Biochemist: A lone cysteine sits amid the arginines of this site, on a DUF222 domain-containing protein from Pseudonocardiaceae. We have a 75-residue minibinder to set against it.

The target: MGFGERARRVRNGRLAHGRRVAALCSCVRMYHPIGHRATLSFLEELAGPYQQHEMALLRALKALEASRTAWREEVAAYADSRVKQKQLGRRVPADGGPPSGRMGGHWYASTPDVSRRAALHALKLWELEPGAEDEEVRSLVRSCIATGGRLTEEQLRTASNRPEFRWPMTLVASAAGAVRA

The starting binder: SIKRRIIDIQKNVQEVVDSDDDDDDDDIFFFLNAYDQAEAIERRADDEEVREIVRSIIRLVRRALPLLRRRRRRR

Folding the sequences together gives this model.
């Protein structure tokens, strides 16, 4: 049903390994901050081959849980801040807006480097997908990957001016934001 | 090795297909992830045995997905 029940199944050593991997995929359905495919792929990069090894599977679950916990703490902190601002007769400024959602294009983590790596990983997968592509957007994504998220102000303005490519530009912003943190 | 990875994926897919203890609709995501990983391995391999195992995985996934959708009973 919920994330916690699915996580318990991942840890259940009495289940066949394939069933435990399926439970991890179910956990990712409940929380996939960089998209379903990219989240599962990034977990393999972080934790190793979870299809093959129990220890990699448990590391993958732990990494996903850590990100989800960080996300939920950010949501709770924002909610507490809103209550305090309202009690003081204030309205929360826009630059203190709510955290992104469970698929908001940002991997929550205790260190900015993990968030940066997640965004770059998702961009690499996005670039591999077939389809009609805008050359400007593709060039910007390649620059983001090549520099590890170090983009100029002009490049970031270009990213914000392309709403029809919101998803890859959100990932670009996440990677660039992690570099400055 | 590449062969070992694809064999383990096939084994996991078969285990989930054979399981009777889970009514979880989320098995769809498991099968799609296994499919994606098998395709990625196939692109790197120039071994006919690996390609045959990939085809076996694809057949299992294609049979499993429609059965899962029928069991949902929400339409």
């Amino acid at each position: 049903m919920g994330f916690g029940e699915r996580a318990r199944r991942v840890r259940n050593g009495r289940l066949a390994h394939g069933r435990r991997v399926a439970a991890l995929c179910s956990c990712v359905r409940m929380y996939h901050p960089i998209g379903h495919r990219a989240t599962l792929s990034f977990l393999e990069e972080l934790a190793g081959p979870y299809q093959q090894h129990e220890m990699a599977l448990l590391r993958a679950l732990k990494a996903l849980e850590a990100s989800r916990t960080a996300w939920r703490e950010e949501v709770a902190a924002y909610a507490d801040s809103r209550v305090k601002q309202k009690q003081l007769g204030r309205r929360v400024p826009a630059d203190g807006g709510p955290p992104s959602g469970r698929m908001g294009g940002h991997w929550y983590a205790s260190t900015p480097d993990v968030s940066r790596r997640a965004a770059l990983h998702a961009l690499k997968l996005w670039e591999l997908e077939p389809g009609a592509e805008d050359e400007e957007v593709r060039s910007l994504v390649r620059s983001c990957i090549a520099t590890g998220g170090r983009l100029t102000e002009e490049q970031l303005r270009t990213a914000s001016n392309r709403p029809e490519f919101r998803w890859p530009m959100t990932l670009v912003a996440s990677a660039a934001g992690a570099v400055r943190a | 090795s590449i062969k070992r990875r694809i064999i383990d994926i096939q084994k996991n897919v078969q285990e989930v297909v054979d399981s009777d203890d889970d009514d979880d609709d989320d098995d769809i995501f498991f099968f799609l992830n296994a499919y994606d990983q098998a395709e990625a391995i196939e692109r790197r391999a120039d071994d006919e045995e690996v390609r045959e195992i990939v085809r076996s995985i694809i057949r299992l996934v294609r049979r499993a997905l429609p059965l899962l959708r029928r069991r949902r009973r929400r339409r």

How does it sit?

Structural biologist: Two binder helices form the interface. The first runs past the target's Gly18, Gln51 and Gln52, while the second covers Cys25 and offers aspartates to the surrounding arginines. Nothing here is measured: the structures and the verdicts both come from computation. Each mutant is made from the incumbent, the best design so far, and compared with it.

Biochemist: What does Asn33→Ile do in the binder's second helix?

Structural biologist: It is expected to hurt. Asn33 rests against the target's Leu40 and hydrogen-bonds to Tyr50. Isoleucine might suit the leucine, but its side chain cannot make that bond. The mutant has no reliable placement on the target, so this explanation is an inference, and Asn33 stays.

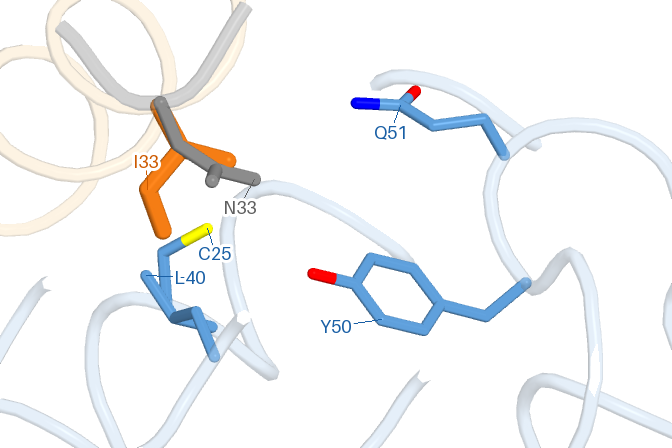
Asn33→Ile overlaid on the earlier pose near target Leu40 and Tyr50, with the old side chain gray, the new one orange and target residues blue. Each close-up shows one of several predicted models, with close polar atoms joined by dashes; the text goes by what most predictions agree on, which may be fewer bonds.

Biochemist: And Phe30→Asn, a turn earlier?

Structural biologist: The predicted effect is negative. Phe30 lies across the target's Val21, Ala22 and Cys25, a nonpolar patch in charged surroundings. A small polar amide would probably cover it poorly, and no trustworthy pose emerges.

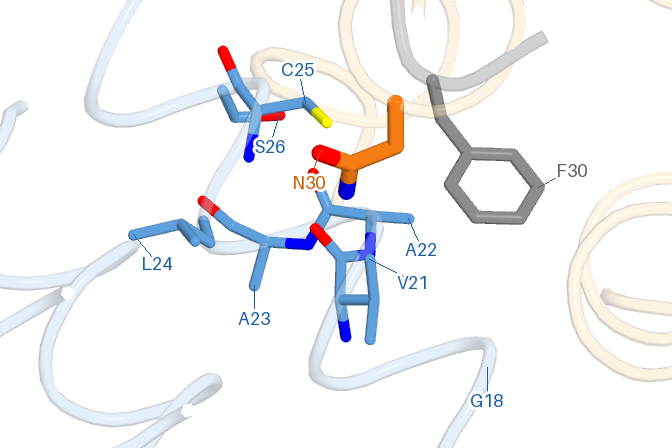
Phe30→Asn overlaid on the earlier pose, beside target Val21, Ala22 and Cys25.

Biochemist: What about Ser19→Leu together with Gln37→Asn?

Structural biologist: The pair is expected to hurt. The binder's loop residue Ser19 only grazes the target's Arg19, while Gln37, in the second helix, hydrogen-bonds to target Gln51. Asparagine may fall short of that partner, or leucine may sit badly by the arginine. The docking becomes uncertain, and neither swap can be blamed separately.

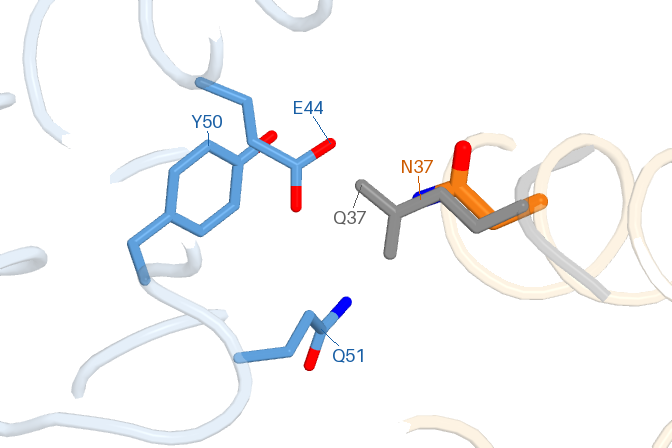
Gln37→Asn overlaid on the earlier pose, near target Glu44, Tyr50 and Gln51.

Biochemist: How does Asp26→Glu fare?

Structural biologist: Its predicted effect is negative, despite the conserved charge. Asp26, early in the second helix, forms salt bridges with the target's Arg6 and Arg29 and hydrogen-bonds to Ser26. The mutant finds no convincing pose, which suggests that an extra methylene carries the carboxylate out of register with those partners.

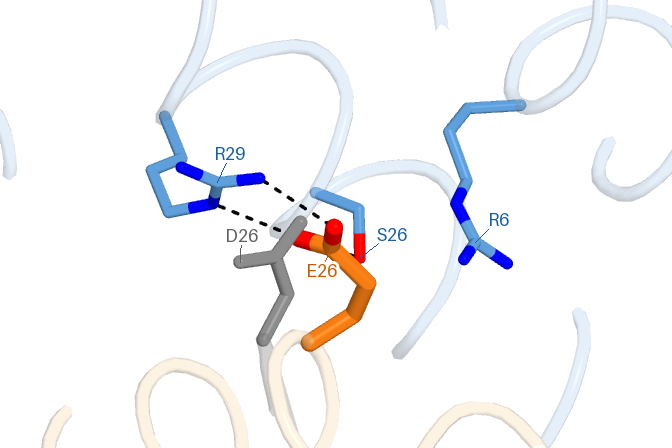
Asp26→Glu with target Arg6, Ser26 and Arg29.

Biochemist: Over in the first helix, what of Arg5→Gln?

Structural biologist: This swap is expected to hurt. Arg5 makes a salt bridge to the target's Glu44, which neutral glutamine cannot reproduce, and the mutant's position is left in doubt. The starting design may depend on that bridge, though one mutant cannot establish a general need for it.

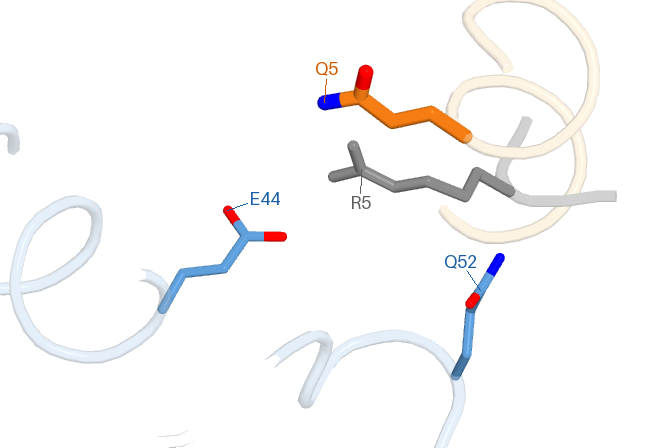
Arg5→Gln with target Glu44 and Gln52.

Biochemist: Suppose we combine Asp26→Ser and Asp36→Val.

Structural biologist: The predicted effect is negative. Both swaps remove acids from the second helix: Asp26 pairs with the target's Arg6 and Arg29, and Asp36 with Arg37. Losing charge complementarity plausibly explains why no dependable complex appears, but the cost cannot be divided between the positions.

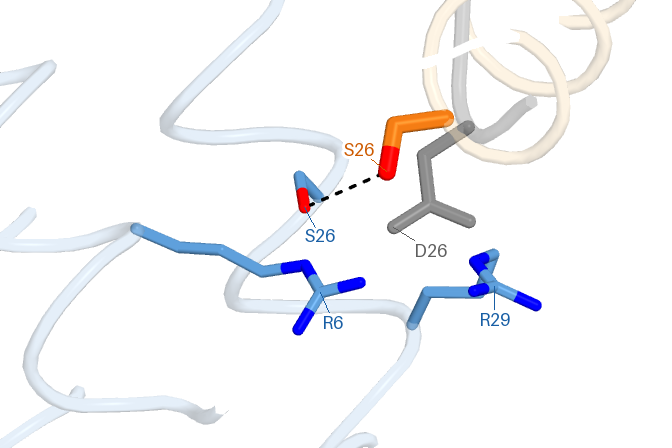
Asp26→Ser with target Arg6, Ser26 and Arg29.

Biochemist: And Asn12→Leu with Val16→Asp, both in the first helix?

Structural biologist: Together they are expected to hurt. Asn12 nestles against the target's Gly18 and hydrogen-bonds to both the backbone and side chain of Gln51. Val16 leans on target Gly18 and Arg19. Leucine gives up the amide, and aspartate puts a charge into a close nonpolar contact. Either could account for the unsettled pose.

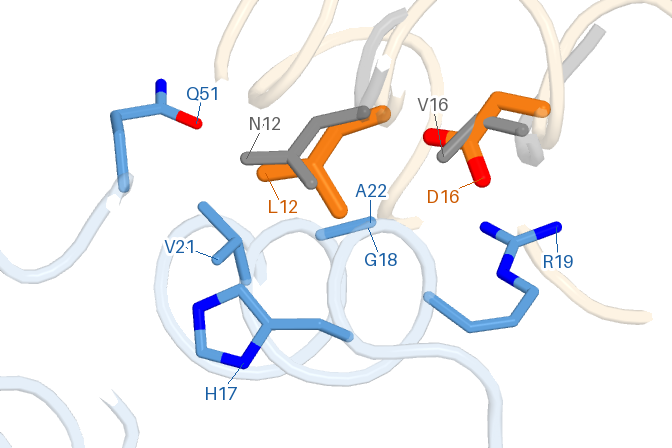
Asn12→Leu and Val16→Asp overlaid on the earlier pose, near target Gly18, Arg19 and Gln51.

Biochemist: What does Val16→Leu do alone?

Structural biologist: Here the predicted effect is negative, with no credible docking. Leucine remains nonpolar but reaches farther than valine. The target's Gly18 has no side chain and lets the helix approach closely, so there may be little spare room. The starting design is still the incumbent.

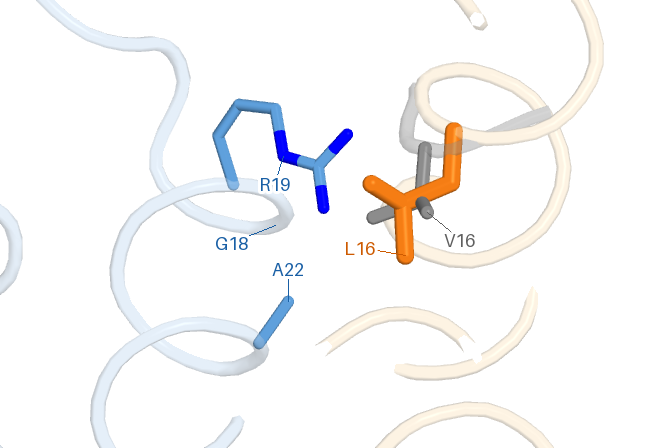
Val16→Leu overlaid on the earlier pose, beside target Gly18, Arg19 and Ala22.

Biochemist: How about Asp22→Tyr, in the loop?

Structural biologist: The predicted effect is neutral. Asp22 has no consistent partner, and tyrosine just brushes the target's Arg19. Backbone hydrogen bonds appear from binder Asp25 to target Arg29 and from binder Asp26 to target Ser26, while binder Ile9 loses touch with target Gln51. These shifts may cancel, and the swap is not kept.

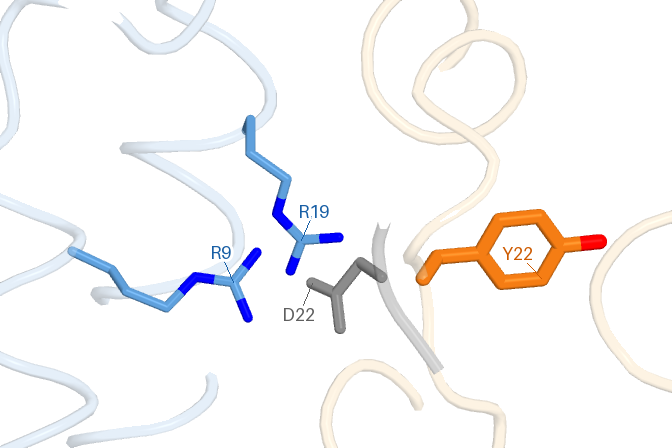
Asp22→Tyr with target Arg9 and Arg19.

Biochemist: What happens with Asp8→Ala, in the first helix?

Structural biologist: It is expected to help a great deal. Asp8 touches and hydrogen-bonds to the target's Gln52. Alanine gives up the bond but fits against both Gln51 and Gln52, and binder Glu15 gains a hydrogen bond to the backbone of target His17. A methyl group may let the helix settle better, with no charge to strip of water, and alanine also favors helices. This mutant becomes the incumbent.

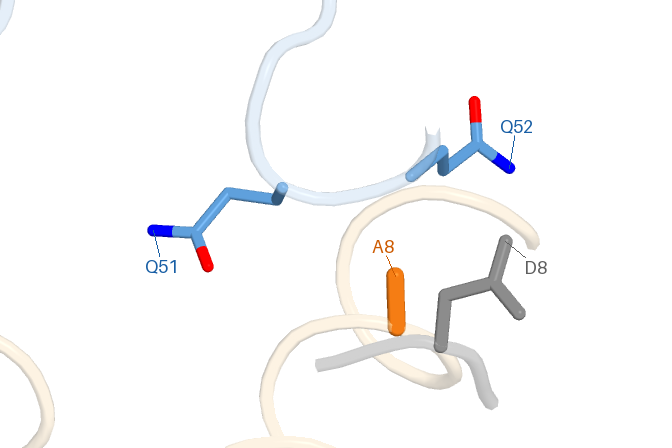
Asp8→Ala with target Gln51 and Gln52.

Biochemist: On that background, what does Asn33→His do?

Structural biologist: The predicted effect is positive. In the Ala8 design, Asn33 contacts only the target's Leu40. Histidine reaches Cys25, Leu40 and Tyr50, and restores the hydrogen bond to the tyrosine. Its ring offers both a flat surface and polar nitrogens, a combination isoleucine lacks, which may be why it suits this spot.

Binder Gln37 also picks up hydrogen bonds to target Glu44 and Gln51. Some contacts lapse: binder Ala8 with target Gln51, binder Glu15 with target His17, and binder Asp21's packing against target Arg19. His33 joins the incumbent.

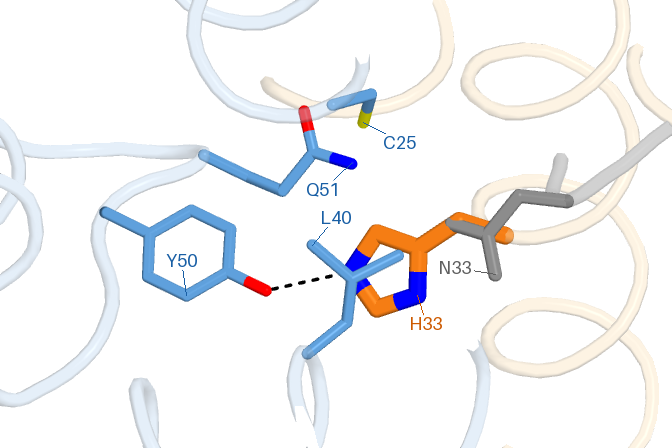
Asn33→His with target Cys25, Leu40, Tyr50 and Gln51.

Biochemist: What about Ile28→Gln plus Phe29→Tyr, in the second helix?

Structural biologist: This pair is expected to help. Neither residue at binder position 28 holds a lasting contact, and Tyr29 lies against the target's Arg29 and His36 just as phenylalanine does. In the loop, binder Asp21 gains packing and a salt bridge with target Arg19. The local contacts do not explain the gain, and neither swap can claim it alone. Both are carried forward.

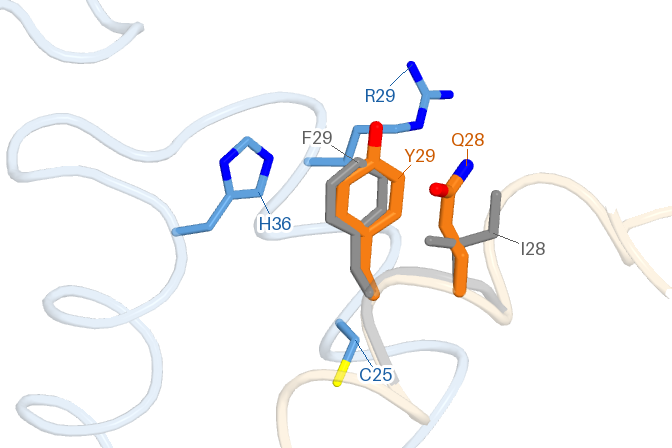
Phe29→Tyr and Ile28→Gln with target Cys25, Arg29 and His36.

Biochemist: Back in the first helix, how does Glu15→Gln compare?

Structural biologist: It is expected to make little difference. Both side chains touch the target's Ala16, and both residues hydrogen-bond to the Gly18 backbone. Glutamine adds some contact with that glycine, and binder Ser19 settles against target Arg19. The charge seems unnecessary here, but the incumbent keeps Glu15.

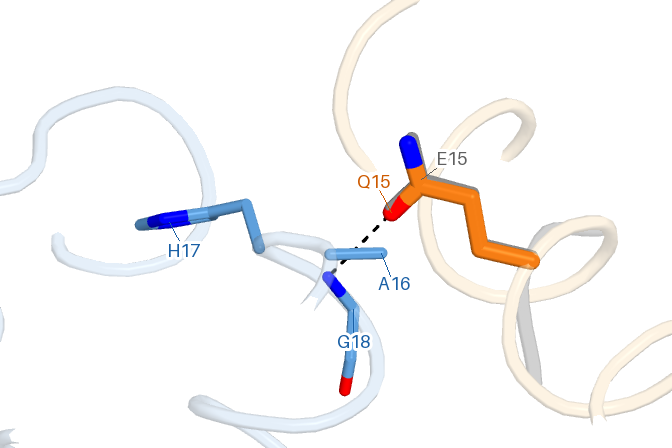
Glu15→Gln with target Ala16, His17 and Gly18.

Biochemist: And Arg5→Leu?

Structural biologist: The predicted effect is about nil. The salt bridge to the target's Glu44 disappears, and leucine only skims Glu44, Pro49, Gln51 and Gln52. Meanwhile binder Asp21 loses its bridge to target Arg9 and its packing against Arg19, and binder Asp22 engages that latter arginine. Unlike the glutamine mutant, this one starts from an improved interface, which may tolerate losing Arg5. The incumbent stands.

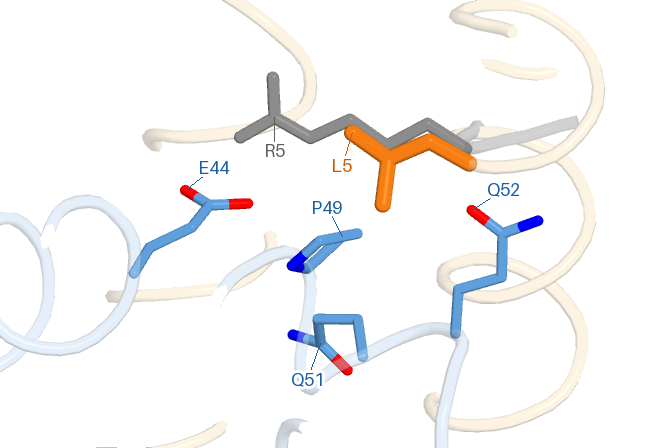
Arg5→Leu with target Glu44, Pro49, Gln51 and Gln52.

Biochemist: What of its neighbor, with Arg4→Ala?

Structural biologist: No real change is predicted. Arg4 sits at the fringe of the interface, making only glancing contact with the target's Gln52, and alanine does the same. The long charged side chain apparently adds little, and the swap is not adopted.

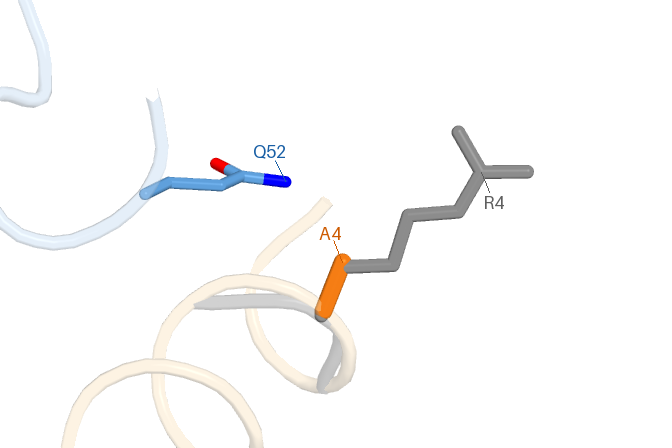
Arg4→Ala with target Gln52.

Biochemist: How does Arg5→Ser come out?

Structural biologist: It is expected neither to help nor to hurt. Serine drops the bridge to the target's Glu44 and scarcely reaches Gln52. Since leucine is tolerated too, neither charge nor bulk looks essential here in this background. Arg5 remains.

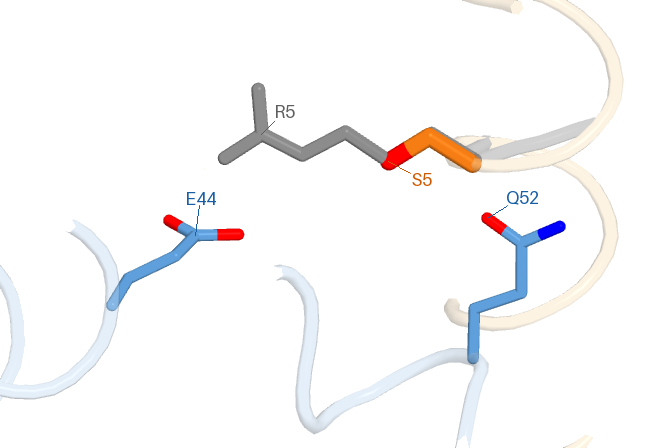
Arg5→Ser with target Glu44 and Gln52.

Biochemist: And Arg4→Thr?

Structural biologist: The predicted effect is neutral. Threonine, like arginine, has only a faint contact with the target's Gln52. That fits a peripheral position where side-chain chemistry matters little, and the incumbent is unchanged.

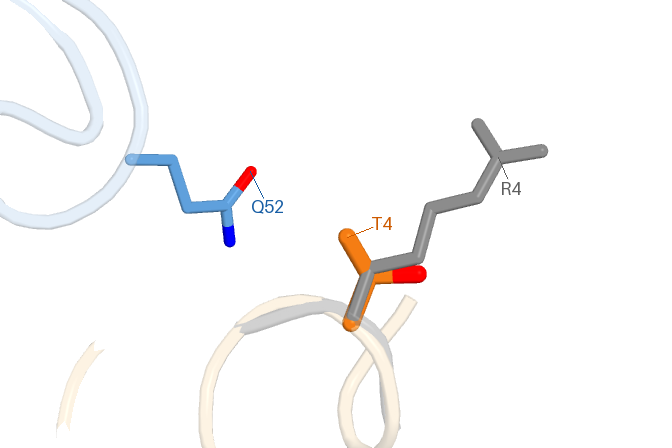
Arg4→Thr with target Gln52.

Biochemist: What about Arg4→His combined with Ala8→Leu?

Structural biologist: The combination is expected to hurt. His4 stays marginal to the target's Gln52, while Leu8 rests against it as alanine does. Binder Arg5 now contacts that glutamine too, but binder Asn12 loses its hydrogen bond to the backbone of target Gly18. Leucine's bulk may nudge the helix, and position 4's tolerance makes that the likelier cause, though neither swap is isolated. Both are dropped.

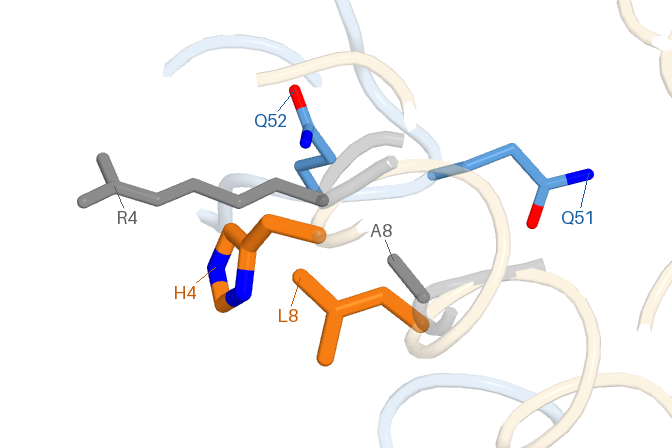
Ala8→Leu and Arg4→His with target Gln51 and Gln52.

Biochemist: Which design comes out best overall?

Structural biologist: The one carrying Asp8→Ala, Asn33→His, Ile28→Gln and Phe29→Tyr. It is predicted to be far better than the start, with a confidently modelled interface.

Its sequence: SIKRRIIAIQKNVQEVVDSDDDDDDDDQYFFLHAYDQAEAIERRADDEEVREIVRSIIRLVRRALPLLRRRRRRR

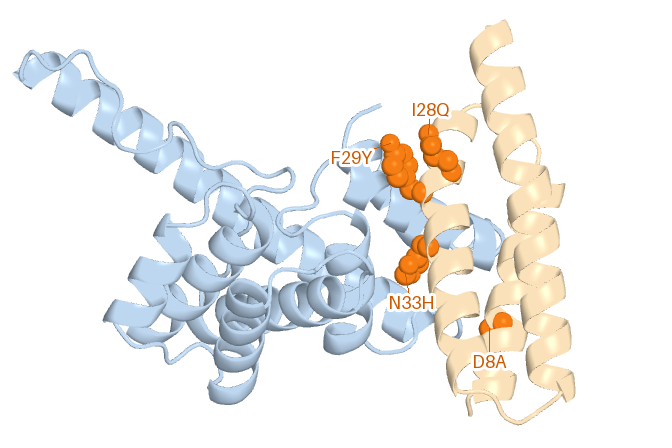
The whole final complex, with the target pale blue, the binder pale orange and the side chains that differ from the start as orange spheres.

Biochemist: So what does this target want from a binder?

Structural biologist: The predictions favor a close-fitting first helix, with small Ala8 against the target's Gln52, compact Val16 by its Gly18, and the Asn12 amide bonding to its Gln51. On the second helix they favor Phe30 over the target's Val21, Ala22 and Cys25, and His33 spanning its Cys25, Leu40 and Tyr50. Binder Tyr29 lies against target Arg29 and His36, though its benefit is only seen alongside Gln28, and binder Gln37 reaches target Glu44 and Gln51.

Around that core, acids meet the target's arginines, with the best evidence for a short aspartate at binder position 26. Binder Asp21, Asp27 and Asp36 also form modelled salt bridges, without being tested singly. Positions 4 and 22 look permissive, position 15 accepts an amide, and position 5 tolerates leucine or serine in the improved design.

The predictions argue against aspartate and probably bulk at binder position 8, leucine at 16, a longer acid at 26, a small polar residue at 30, and a purely nonpolar side chain such as isoleucine at 33.